# Design review: a minibinder for a CBF/NF-Y histone-fold protein

The starting design was a 90-residue, four-helix minibinder modelled against a eumetazoan transcription factor CBF/NF-Y/archaeal histone domain-containing protein, whose sequence here may be a single domain. All structures and binding outcomes were computed by a predictive model, not measured.

Target sequence: MAGNEEVLDEEKQLNENANASIRLTKLPQTRVRNIIKLDHDVTLASSEAVYLITKTTELFVEYFTKEAHKRTVEYKRKTLQRKDLDDAIKTTDHFAFLEDIPLD

Starting binder: MSKEERKERALERLRRAKAAIEERLERIPEGSGSEAERRRRSELEEARLLVERLEAFVESSDPEAFAGFMKVVVSLLKEDYDLLVELAES

Binder helix 3 lay along a hydrophobic surface, with F69 on target I53, T56 and T57, and V72 on target V32, I35, I36 and T57. Helix 2 set L54 against target F60 and F97, helix 1 paired R9 and R13 with target D100, and helix 4 reached target L27, V61 and T65.

Each round changed the parent sequence, meaning the best design so far. Residues belong to the binder unless marked as the target's.

## Round 1: L14M + A65P + G68E

L14 in helix 1 rested on target F97. In helix 3, A65 grazed target I53, and G68 lay just within reach of target I36, V42 and I53.

The variant ranked far worse, and the model could not place it reliably. Proline may have distorted the helix, or glutamate may have crowded a nonpolar patch, but no change was tested alone.

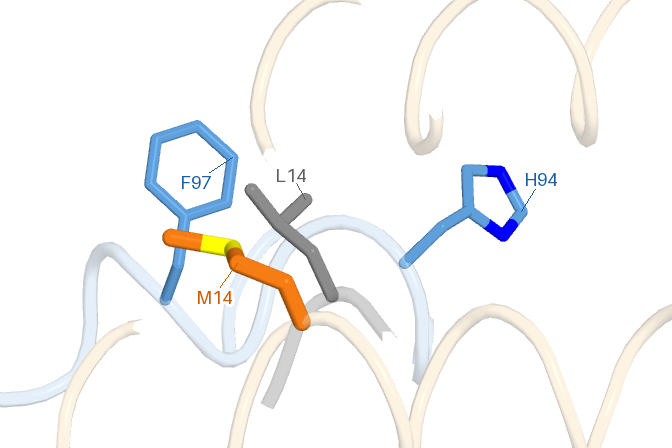
L14M near target H94 and F97, with the old side chain gray, the new one orange and target residues blue. Here and below, any dashes link polar atoms that lie close in one sampled model; the text follows the consensus of the predictions, so the two can differ.

## Round 2: L50M + A65E + K71R + D82E

L50 in helix 2 touched target L59 and Y63. In helix 3, A65 brushed target I53 and K71 met target D39, while D82 in helix 4 had no lasting partner.

These changes were predicted to boost binding and were carried forward. M50 added target F60 to its contacts, E65 lay against target A49, and R71 spanned target I35, L38 and D39. E82 stayed free. Longer side chains may have covered the surface better, though the gain belongs to the set.

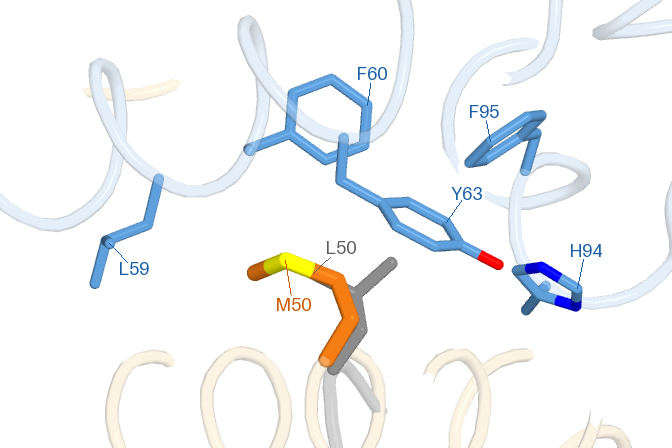
L50M among target L59, F60 and Y63.

## Round 3: R71E + V72A + D80L

R71 lay across target I35, L38 and D39, and V72 nestled among target V32, I35, I36 and T57. D80, in the loop before helix 4, formed a salt bridge with target R31.

By the model, this variant was far less likely to bind. The binder shifted: E71 held no stable contact, A72 only skimmed target L44 and I53, and L80 settled on target T57 and V61. Repulsion from target D39, lost hydrophobic bulk and the broken salt bridge could each have contributed.

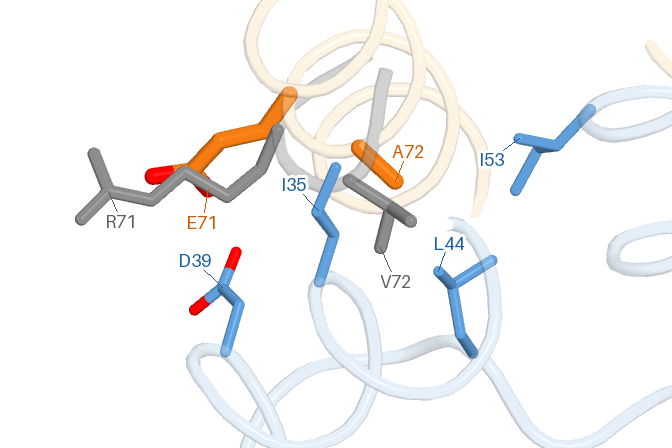
V72A and R71E with target I35, D39, L44 and I53.

## Round 4: E43L + L54A + K78E + S90E

In helix 2, E43 paired with target K70 and L54 contacted target F60 and F97. K78 in helix 3 touched target L103 and hydrogen-bonded to target R82 and P102. The terminal S90 met target K26.

The combination was predicted to be severely damaging, leaving no dependable bound structure. Alanine probably left a gap beside the two aromatic rings, and glutamate could not donate lysine's hydrogen bond to the backbone of target P102.

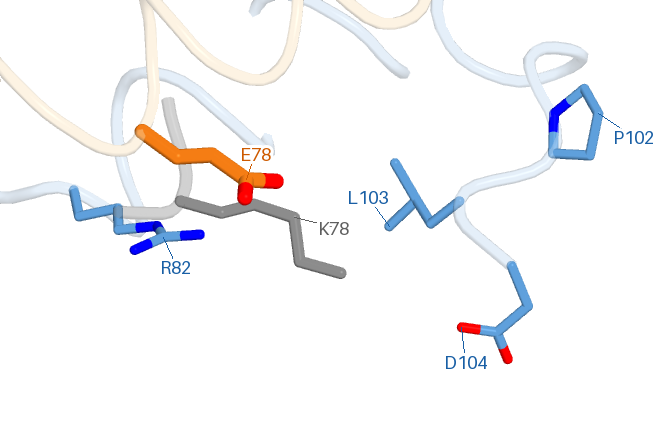
K78E beside target R82, P102, L103 and D104.

## Round 5: I21R + E43A + E46R + F69Y

I21 in helix 1 grazed target H94. E43 and E46 in helix 2 formed salt bridges with target K70 and K66, respectively, and F69 sat on target I53, T56 and T57.

Predicted binding fell sharply, and the binder's placement became uncertain. Removing both acids facing the target's lysines is one plausible cause, and burying a tyrosine hydroxyl is another.

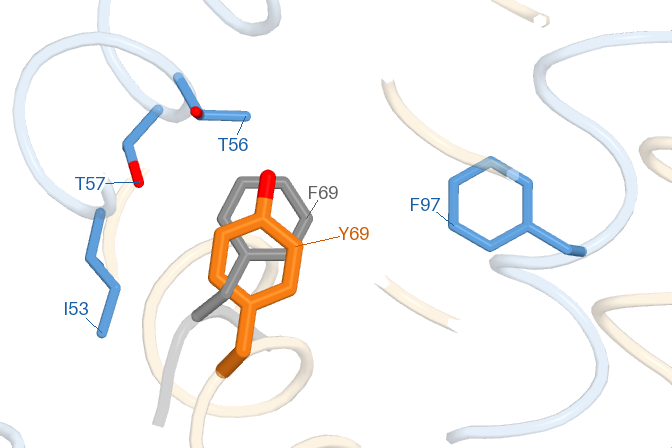
F69Y with target I53, T56, T57 and F97.

## Round 6: E46D + V51L + R71P + L77S

In helix 2, E46 engaged target Y63 and K66, and V51 touched target H94. In helix 3, R71 covered target I35, L38 and D39, while L77 leaned on target F64 and L103.

This design ranked far below the parent sequence and yielded no trustworthy complex. Proline inside helix 3 is a natural suspect because it interrupts helical hydrogen bonding, although serine also removed a hydrophobic side chain from the interface.

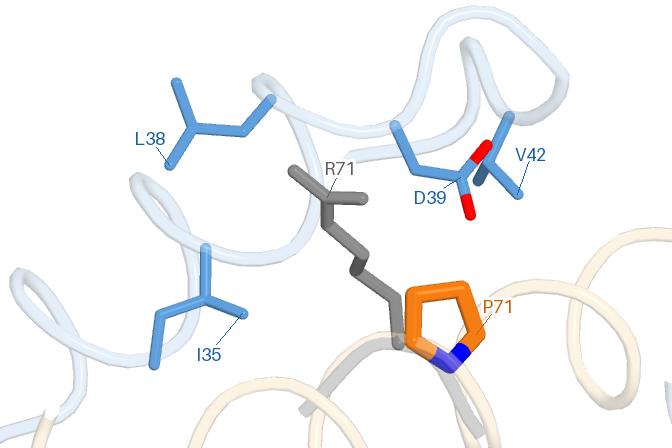
R71P near target I35, L38, D39 and V42.

## Round 7: V58I + E79D

Neither V58 in helix 2 nor E79 in helix 3 touched the target consistently.

The pair was predicted to be advantageous and joined the parent sequence. Both new residues also stayed off the interface, and M70 lost its contact with target L98. The contacts do not explain the gain.

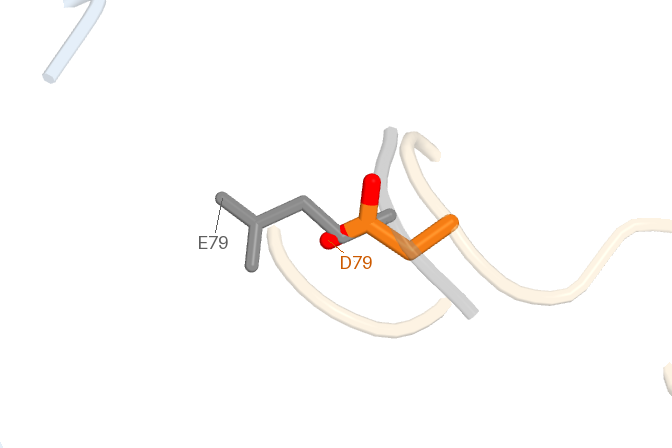
E79D, with no target residue close enough to draw.

## Round 8: M50A + I58V + D80F + Y81R

M50 contacted target L59, F60 and Y63, and D80 paired with target R31. Neither I58 nor helix 4's Y81 had a regular partner in the parent sequence.

The changes were predicted to diminish binding greatly, and no reliable arrangement emerged. Losing the salt bridge to target R31 may have mattered, but the set also shortened residue 50 and undid half of round 7.

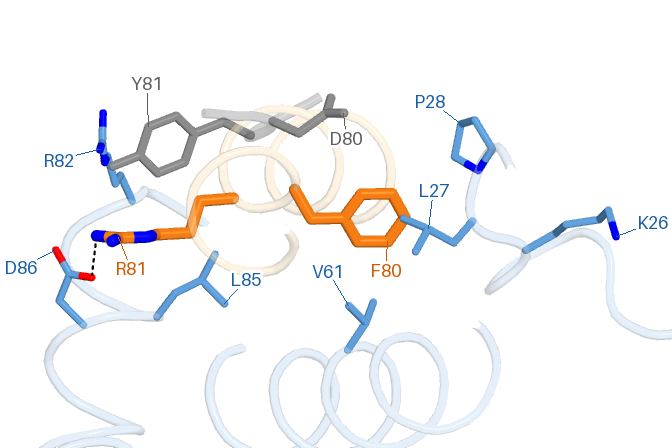
Y81R and D80F with target L27, V61, R82 and L85.

## Round 9: M70L + Y81H + L87F

M70 in helix 3 rested on target F97 and I101. In helix 4, Y81 lacked a stable contact and L87 touched target K26 and V61.

This variant ranked better and became the parent sequence. L70 kept only target I101, H81 hydrogen-bonded to the backbone of target L80, and F87 spread over target E58, V61 and E62. The backbone of A88 also gained a hydrogen bond to target T65. Helix 4 seemed better seated, though no single change can take the credit.

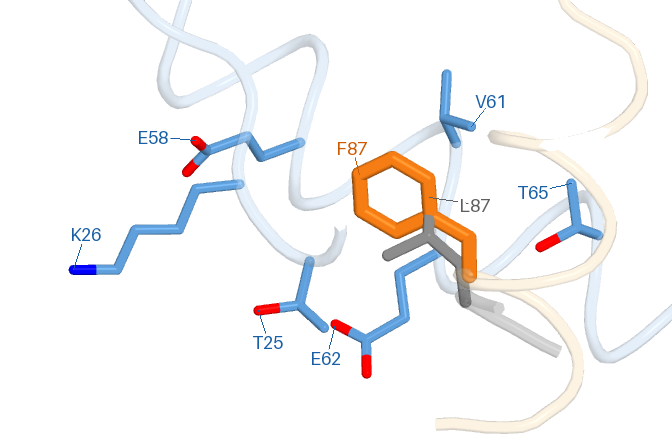
L87F against target E58, V61, E62 and T65.

## Round 10: K3H + F69V + L76D

K3 in helix 1 hydrogen-bonded to the backbone of target D41. In helix 3, F69 covered target I53, T56 and T57, and L76 touched target L27.

The model made binding much less likely and found no convincing fit. Aspartate beside a leucine would be costly to bury, and valine may have been too short to replace the ring.

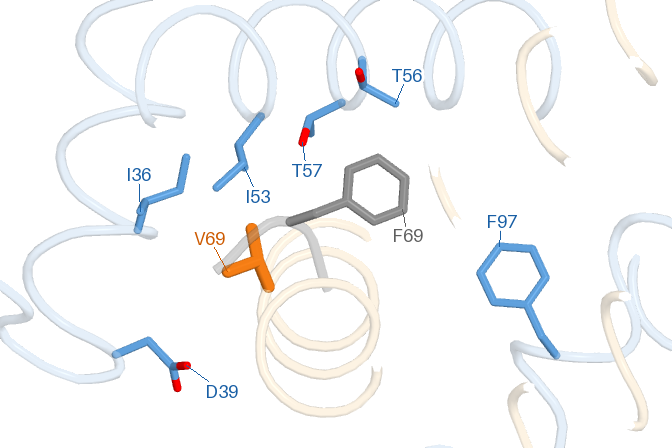
F69V near target I53, T56 and T57.

## Round 11: A10M + E46W + D80T

A10 in helix 1 sat against target F97, E46 lay on target Y63 near target E67, and D80 paired with target R31.

A large loss of binding was predicted, with no well-defined complex. Methionine and tryptophan may have overfilled their sites, while threonine gave up the loop's charge pair.

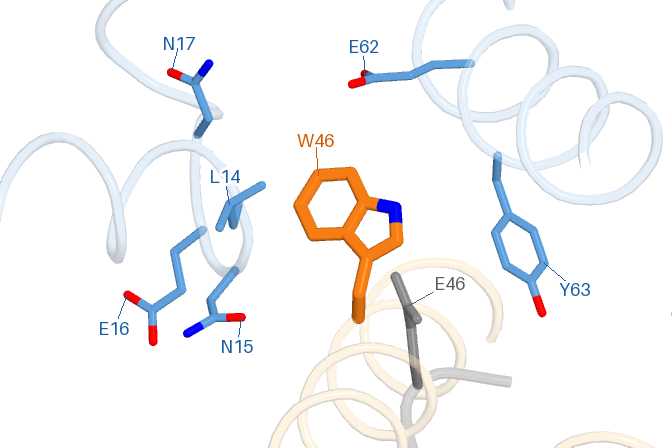
E46W with target E62, Y63 and the target's L14 to N17 stretch.

## Round 12: A17G + E64T + F69L

A17 in helix 1 touched target D93 and H94. In helix 3, E64 hydrogen-bonded to the backbone of target T43, and F69 contacted target I53, T56 and T57.

The changes were predicted to be tolerated, ranking about level, and were not kept. G17 and T64 made only glancing contacts, but L69 retained the ring's partners, and K3 gained salt bridges to target D39 and D41. Leucine apparently supplied enough nonpolar bulk, though the new charge pairs may have offset losses.

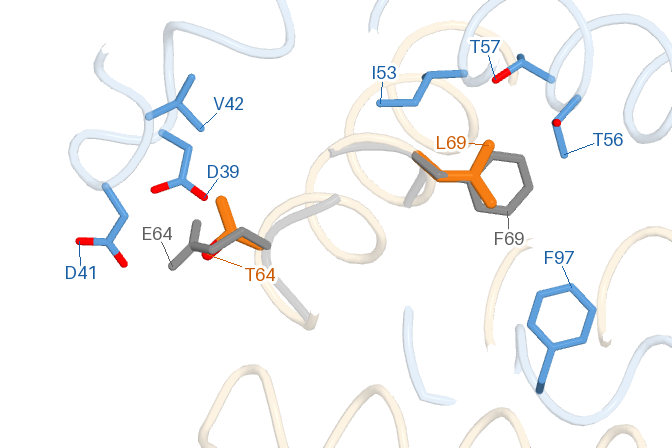
F69L and E64T with target D39, D41, V42, I53, T56 and T57.

## Round 13: F57Y + V74A + L84Y + S90T

F57 in helix 2 lay on target L52, I53 and T56, V74 in helix 3 on target L103, and L84 in helix 4 on target T65. The backbone of S90 hydrogen-bonded to target K66.

The variant ranked worse. Y84 reached target V61 and L80 and hydrogen-bonded to target T65, but Y57 lost target I53, A74 switched to target I101, and T90 came free. H81 and A88 also lost their hydrogen bonds to the target, suggesting that helix 4 had been unsettled despite the tyrosine's added contacts.

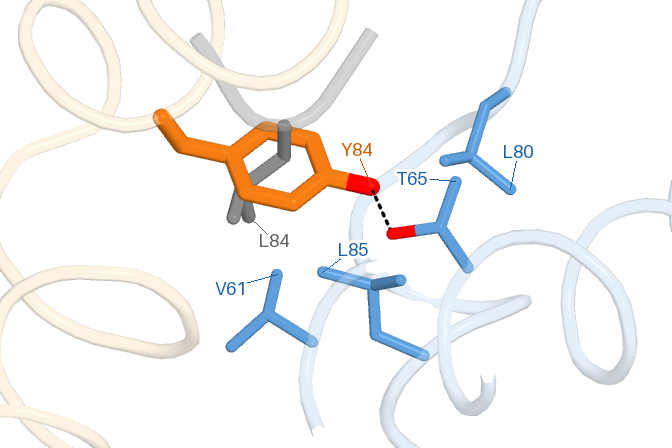
L84Y among target V61, T65, L80 and L85.

## Round 14: L54K + L83D + A88E

L54 sat against target F60 and F97. In helix 4, L83 grazed target R31 and A88 fitted against target T65 and H69.

These changes were predicted to be highly damaging, and the model settled on no clear placement. All three put charge where nonpolar residues had been, with lysine beside the phenylalanines perhaps the hardest to accommodate.

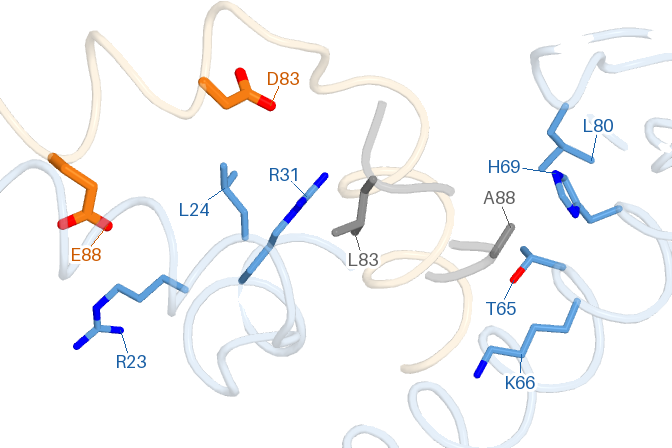
A88E and L83D near target R31, T65, K66 and H69.

## Round 15: M50A + L76I

M50 spanned target L59, F60 and Y63, and L76 met target L27.

Predicted binding was essentially unchanged, so the parent sequence stayed. A50 retained only target Y63, while I76 still touched target L27. Methionine's reach therefore seemed dispensable, making M50A an unlikely sole cause of the drop in round 8.

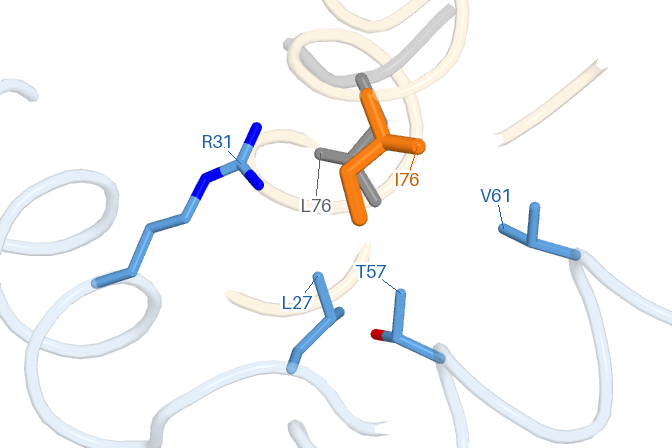
L76I with target L27, R31, T57 and V61.

## Round 16: K18R + E35K + M50E + L83V

K18 in helix 1 and E35 in helix 2 had no persistent target contacts. M50 lay on target L59, F60 and Y63, and L83 brushed target R31.

This set ranked about the same and was not adopted. R18 and K35 remained free, E50 touched only target Y63, and V83 skimmed target L27. Position 50 may be exposed enough for a charged group to reach water.

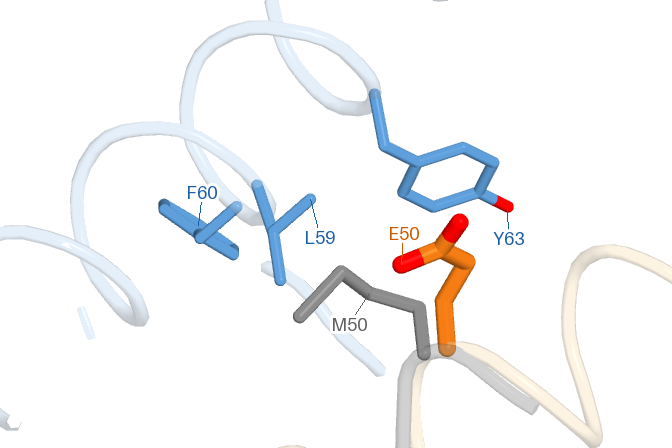
M50E beside target L59, F60 and Y63.

## Round 17: S75L + K78I + F87R

In helix 3, S75 touched target I35 and K78 hydrogen-bonded to target R82 and L103. F87 covered target E58, V61 and E62.

Binding became far less likely, by the model. L75 still met target I35, and I78 touched target L103 but made neither hydrogen bond. R87 found no lasting partner, even though the ring it replaced had lain against two glutamates. Lost aromatic packing and lost hydrogen bonds are both plausible causes.

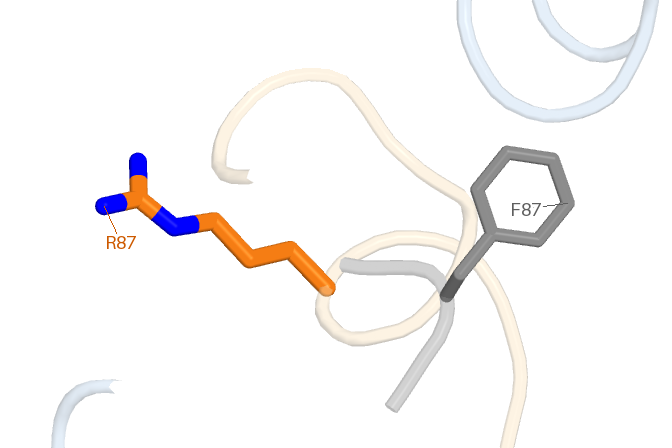
F87R, with no target residue near enough to show.

## The resulting design

The best design came from round 9 and ranked far better than the start, with a confidently predicted interface. It carried L50M + V58I + A65E + M70L + K71R + E79D + Y81H + D82E + L87F.

Final binder: MSKEERKERALERLRRAKAAIEERLERIPEGSGSEAERRRRSELEEARLMVERLEAFIESSDPEEFAGFLRVVVSLLKDDHELLVEFAES

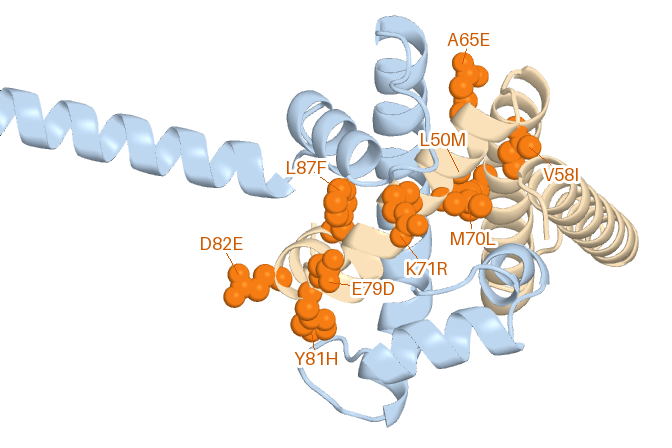
The final complex, with the target pale blue, the binder pale orange and side chains that differ from the start as orange spheres.

## What this target wants from a binder

Every round combined changes, so preferences at single positions are inferences. The predictions favor a hydrophobic center: leucine at 54 against target F60 and F97, phenylalanine or leucine at 69 against target I53, T56 and T57, and nonpolar side chains at 57, 72, 76 and 77. Along helix 4, they favor H81, L84, an aromatic residue at 87 and a small one at 88.

Around that center, they favor complementary polar groups: acids at 43 and 80 for target K70 and R31, glutamate at 46 by target Y63, a base at 71 for target D39, and lysine at 78 for the target's C-terminal backbone. R9 and R13 paired with target D100 but were never varied. Position 50 was permissive, accepting methionine, alanine or glutamate.

The predictions argue against proline in helix 3, charge at 54 or 76, small residues at 54, 72 or 77, and replacing E46, K78 or D80. Each appeared only in variants that ranked far worse.